The target is the leucine-responsive regulatory protein.

Target sequence: MSQNPATPLDEYDLRILSLLQVDNQISNQALAAEVNLSPPACLRRVRRLREEKYIQKDISVVDPNKVGLPIMMWVLVQVERERLDLLDEFKRFLQSVPEVMQCYVVTGRADFAMMIAVRDIDHYEAFATRVFRQNPNIRHFETMVVMSRVKFGMSLPLDEARE

Starting minibinder sequence: MTPEEFAKLPAQEAINIIMSAFVAFFNALGAYMTEGKTKARLKEVEKRFDEFEEVLKKFRKQGKVPQKTLDAKDRHHKILKKLLEEAQQ

Backbone model:
Amino acid sequence: MSQNPATPLDEYDLRILSLLQVDNQISNQALAAEVNLSPPACLRRVRRLREEKYIQKDISVVDPNKVGLPIMMWVLVQVERERLDLLDEFKRFLQSVPEVMQCYVVTGRADFAMMIAVRDIDHYEAFATRVFRQNPNIRHFETMVVMSRVKFGMSLPLDEARE
Amino acid sequence: MTPEEFAKLPAQEAINIIMSAFVAFFNALGAYMTEGKTKARLKEVEKRFDEFEEVLKKFRKQGKVPQKTLDAKDRHHKILKKLLEEAQQ
């Protein structure tokens, strides 16, 4: 008998997601013990969560200082013209820029907010020239240096997703 | 911040403080060059460059300023002198 692929998340699924989003190197045996499931039942749930894309990918978080990218910055960008073709072109370009770690279209005083990493002052100057100053549709950009990472991670507040 | 407080900063924090001062100058320069060459904007460029230079002097005494940063400072100092000369005409 095939399982219903539309089975909603239950408390075991949410607990599994909570643990895996913090440490995805945990063994299935240890994970099962933490959530009070048999190892086969736990493994079946993890496979389903991956197949159904609740778990989209597994990645490693790299220490930027140890790999020679010690300067992290937020950049707020305002465009001159809000034409859809120009914005779409800029979005596609930004997706190809390796210094850009995250980029969002936002509301408020800026049109884009992005996080970047660079190795030094020359790298930042070259980046800002190539990405912002050479684009005539960029009215203004403001860079803010990250002085410390008070909180850093990709974890979702899964307890807040409940009704 | 006192000179003694500067001496106790971790290397990463020194890098961030130096970079923050440069970014303030670089943003002011960008505004002057692209949003209108006004006396107020040029004064802001000059102020931010002086602040960047002052930060470098404090960390240079402790050997915490990379050569690339000193080279960038010198390059932009020449640019600023040229802009100041042009504005006097």

Nothing here is measured; every structure and outcome is a computed prediction.

## Candidate 1

Problem: Binder Gln12 hydrogen-bonds to the backbone of target Pro70, and Phe22 rests against target Ile121 and Tyr124. What does Gln12Ser + Phe22Val do?

Solution: The candidate is predicted to bind more weakly than its parent sequence, the starting design. Ser12 has no lasting contact, and Val22 keeps only Ile121. Either shortened side chain could be responsible.

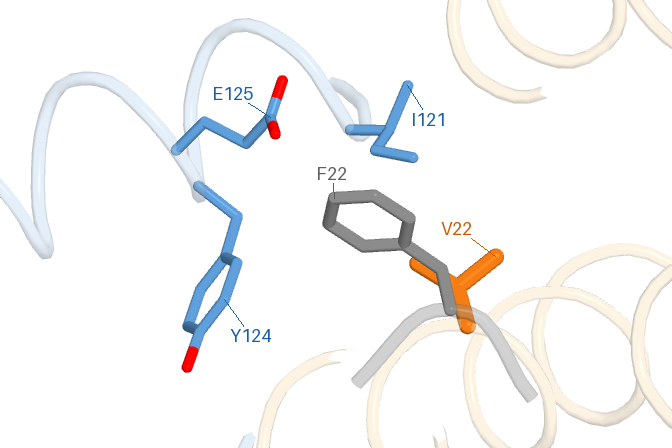
Phe22Val, with the old side chain gray, the new one orange, and target Ile121, Tyr124 and Glu125 blue. Dashes in these pictures mark polar contacts in a single prediction; the discussion ignores those that don't recur across predictions.

## Candidate 2

Problem: Neither Glu13 nor Ala24 of the binder consistently touches the target. How does Glu13Thr + Ala24Gly fare?

Solution: Predicted binding is about the same, so the parent sequence stays. Thr13 only grazes target Met147 and Gly24 finds no partner, which probably explains the indifference.

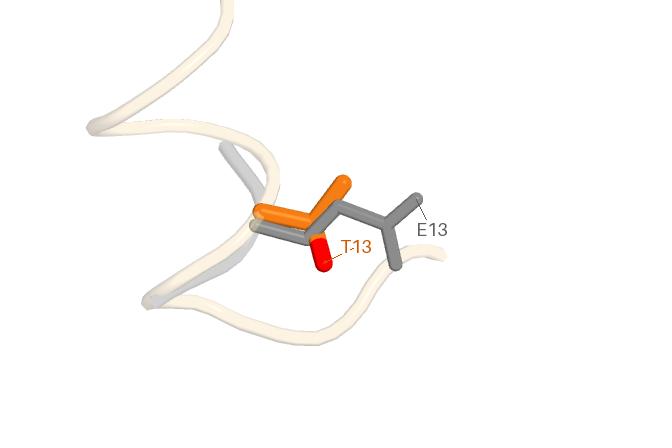
Glu13Thr, with no target residue near enough to draw.

## Candidate 3

Problem: Binder Asn16 lies against target Val145 and Met147 and hydrogen-bonds to the backbone of Val146 and Met147. Phe22 meets target Ile121 and Tyr124. What follows from Asn16Phe + Phe22Lys?

Solution: This pair is predicted to bind much more weakly, and no reliable complex emerges. Phenylalanine cannot make asparagine's side-chain hydrogen bonds, and lysine brings charge to a nonpolar patch; either may hurt.

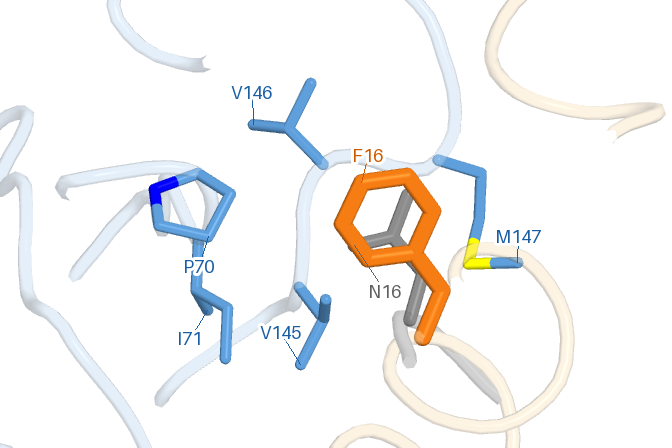
Asn16Phe beside target Pro70, Ile71, Val145, Val146 and Met147.

## Candidate 4

Problem: Lys73, on binder helix 4, has no persistent target contact. Does Lys73Phe matter?

Solution: The mutant is predicted to bind more tightly and becomes the parent sequence. Phe73 settles against target Ile121, plausibly burying more nonpolar surface. Binder His76 also reaches Ile121, and Asn27 engages target Glu142 and Thr143, while binder Gln12, Ile15 and Met19 give up contacts.

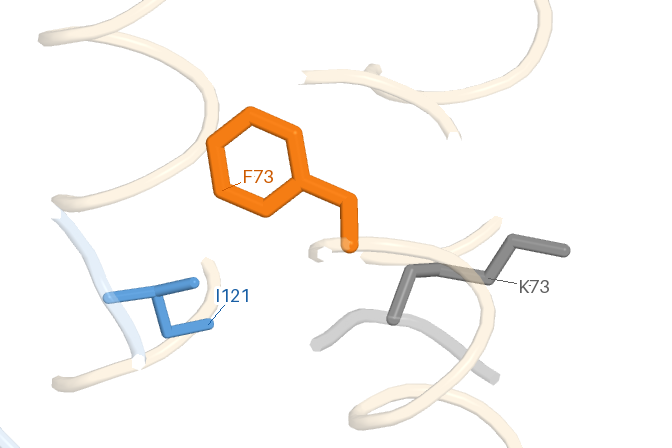
Lys73Phe near target Ile121, with the old binder overlaid on the new pose.

## Candidate 5

Problem: Binder loop residue Glu35 initially hydrogen-bonds to target His140 but has no regular partner in the current parent sequence. What does Glu35Ser change?

Solution: Predicted binding hardly moves, and the mutation is not kept. Ser35 is also unengaged, suggesting that this position contributes little.

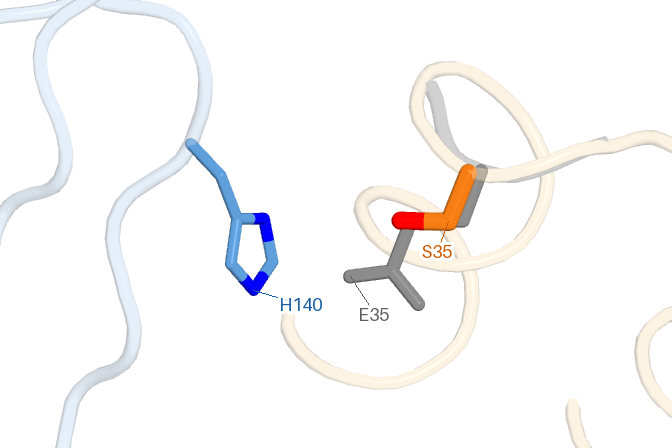
Glu35Ser with target His140.

## Candidate 6

Problem: Asn27, on binder helix 2, touches target Glu142 and hydrogen-bonds to the Thr143 backbone. What is the effect of Asn27Arg?

Solution: With arginine, the binder is predicted to bind far more weakly. It cannot be placed on the target with confidence, perhaps because the long, charged side chain cannot reproduce a compact amide's backbone bond.

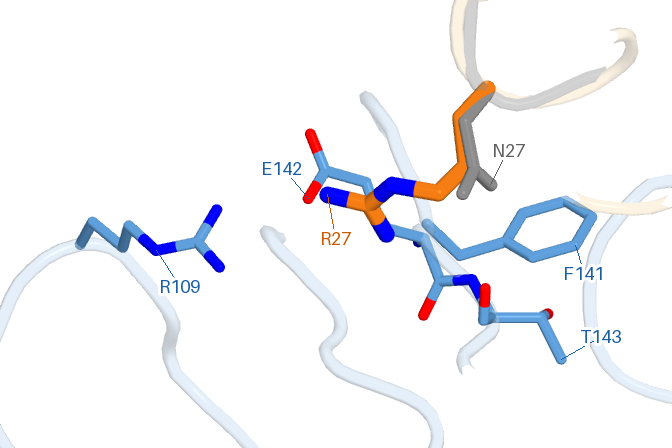
Asn27Arg overlaid on the earlier pose, with target Arg109, Phe141, Glu142 and Thr143.

## Candidate 7

Problem: Ile17, on binder helix 2, leans on target Met147. How does Ile17Phe compare?

Solution: The two are predicted to bind about equally, and Ile17 stays. Phe17 touches the same methionine, so either hydrophobic side chain seems adequate.

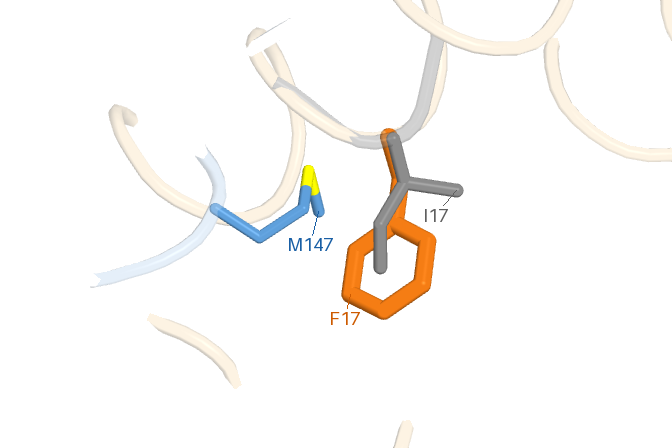
Ile17Phe beside target Met147.

## Candidate 8

Problem: Binder Phe22 now contacts target Ile121, Tyr124 and Glu125, while Phe73 shares Ile121. What happens with Phe22Leu + Phe73Tyr?

Solution: The result is predicted to bind much more weakly. Leu22 retains only Ile121, Tyr73 disengages, and neighboring contacts rearrange. Leucine may cover too little surface, or tyrosine's hydroxyl may suit the nonpolar site poorly; the effects are not separated.

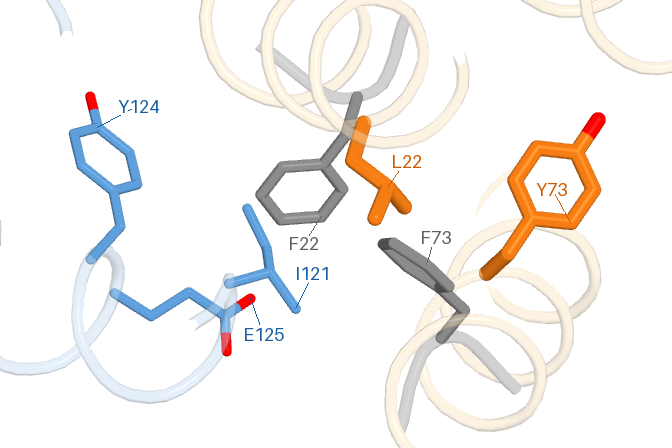
Phe22Leu + Phe73Tyr with target Ile121, Tyr124 and Glu125.

## Candidate 9

Problem: Binder Asn27 meets target Glu142 and the Thr143 backbone, and Thr34 brushes target Arg139 and His140. Where does Asn27His + Thr34Glu lead?

Solution: It yields a design predicted to bind far more weakly. Yet His27 preserves the backbone bond and fits against target Phe141, Glu142 and Thr143, while Glu34 loses only marginal contacts. These contacts do not explain so large a drop.

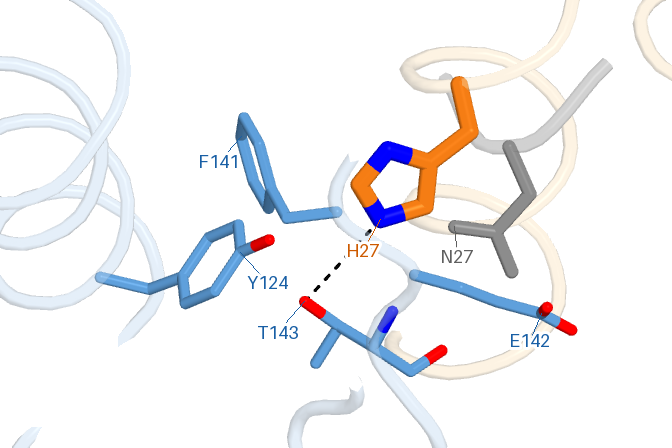
Asn27His among target Tyr124, Phe141, Glu142 and Thr143.

## Candidate 10

Problem: Binder Phe73 sits against target Ile121. What does Phe73Leu do?

Solution: The leucine version is predicted to bind more weakly. Leu73 only skims Ile121, suggesting that this position needs phenylalanine's reach as well as its nonpolar character.

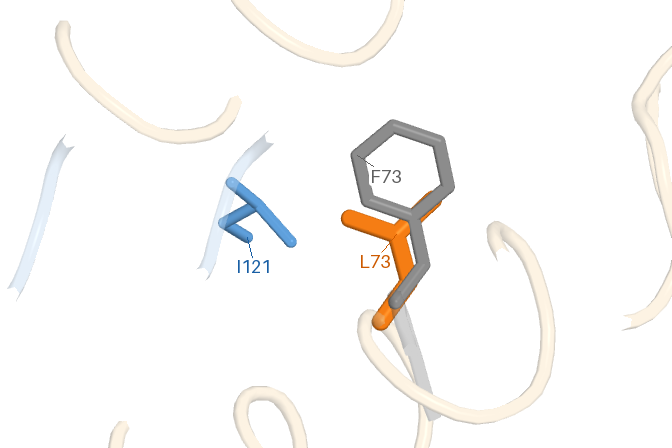
Phe73Leu next to target Ile121.

## Candidate 11

Problem: Met19, on binder helix 2, contacts both Ile71 and Ile121 of the target. How does Met19Tyr fare?

Solution: This candidate is predicted to bind much more weakly and has no dependable bound arrangement. Flexible methionine probably fits a hydrophobic space that cannot accommodate a rigid ring with a polar tip.

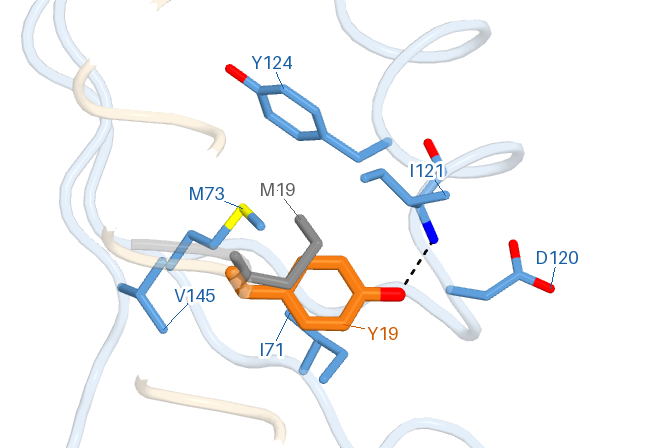
Met19Tyr amid target Ile71, Met73, Asp120, Ile121, Tyr124 and Val145.

## Candidate 12

Problem: Ile15, on binder helix 2, lightly touches target Ile71. What comes of Ile15Leu?

Solution: Although the swap is conservative, the mutant is predicted to bind far more weakly. Leu15 nestles against target Pro70 and Ile71, binder Met19 gains contacts, and binder Gln12 trades packing against Pro70 for a backbone hydrogen bond. The contacts leave the loss unexplained.

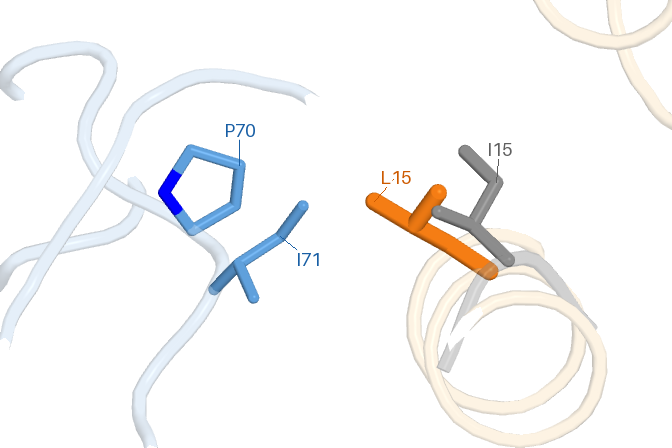
Ile15Leu beside target Pro70 and Ile71.

## Candidate 13

Problem: Binder Phe22 lies against target Ile121, Tyr124 and Glu125, and Phe26, one turn along, just reaches target Glu125 and Arg133. What does Phe22Tyr + Phe26Arg do?

Solution: The double mutant is predicted to bind more tightly and becomes the parent sequence, retaining Phe73. Tyr22 preserves the ring's contacts and hydrogen-bonds to Glu125, with which Arg26 forms a salt bridge. These bonds plausibly outweigh repulsion between Arg26 and target Arg133, though neither mutation can be credited alone.

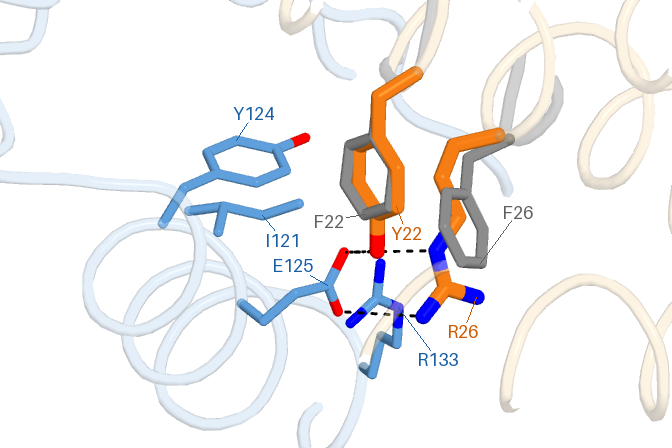
Phe22Tyr + Phe26Arg with target Ile121, Tyr124, Glu125 and Arg133.

## Candidate 14

Problem: Binder Ser20 touches target Val145, while His76 rests on target Ile121 and Glu125 and hydrogen-bonds to Asp122. How does Ser20Ile + His76Met compare?

Solution: It is predicted to bind much more weakly. Met76 touches the same residues but lacks the hydrogen bond. Ile20 contacts target Val145 and Met147, while binder Asn16 loses its packing against both. The missing bond or the crowding of Asn16 may be the cause.

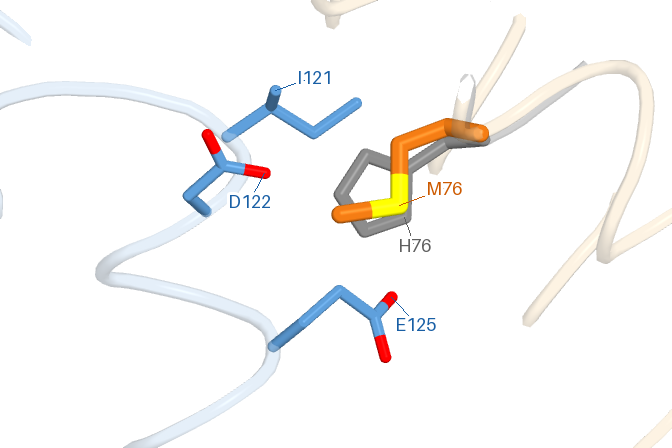
His76Met near target Ile121, Asp122 and Glu125.

## Candidate 15

Problem: Binder Val23 fits against target Tyr124 and Thr143, and Thr34 grazes target Arg139 and His140. What is the effect of Val23Leu + Thr34Phe?

Solution: The parent sequence stays, as this candidate is predicted to bind more weakly. Leu23 keeps both partners and Phe34 has none, while binder Met19, Tyr22 and Asn27 lose some packing. The larger leucine might displace its neighbors, but Phe34 could also contribute.

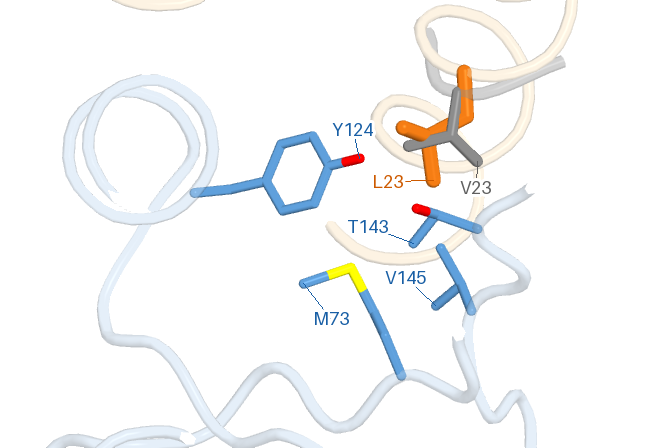
Val23Leu among target Met73, Tyr124, Thr143 and Val145.

## What the predictions favor

The best design is candidate 13, which carries Phe22Tyr + Phe26Arg + Lys73Phe. It is predicted to bind much more tightly than the starting design, with a confidently modelled interface.

Final sequence: MTPEEFAKLPAQEAINIIMSAYVAFRNALGAYMTEGKTKARLKEVEKRFDEFEEVLKKFRKQGKVPQKTLDAFDRHHKILKKLLEEAQQ

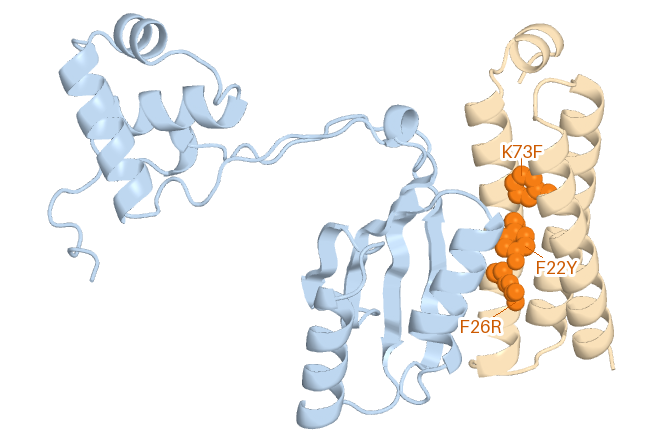
The final complex, with the target pale blue, the binder pale orange, and side chains that differ from the start as orange spheres.

The predictions favor a hydrophobic center built from binder helices 2 and 4. Flexible Met19 spans target Ile71, Met73, Ile121, Tyr124 and Val145, and compact Val23 meets target Tyr124 and Thr143. An aromatic ring at binder position 22 and phenylalanine at 73 cover target Ile121.

Around that center, they favor matched polar groups. Binder Tyr22 and Arg26 bond to target Glu125, and binder Arg75 and His76 to target Asp122. Small amides suit the target stretch from Glu142 to Met147, where binder Asn27 bonds to the backbone and Asn16 rests against target Val145 and Met147.

The tested changes at binder positions 13, 17, 24 and 35 make little predicted difference. The predictions disfavor Ile15Leu, Met19Tyr, Asn27Arg and Phe73Leu individually. Less certainly, because the evidence comes from paired mutations, they also argue against removing the ring at position 22, enlarging residues 16, 20 or 23, or giving up the hydrogen bond of His76.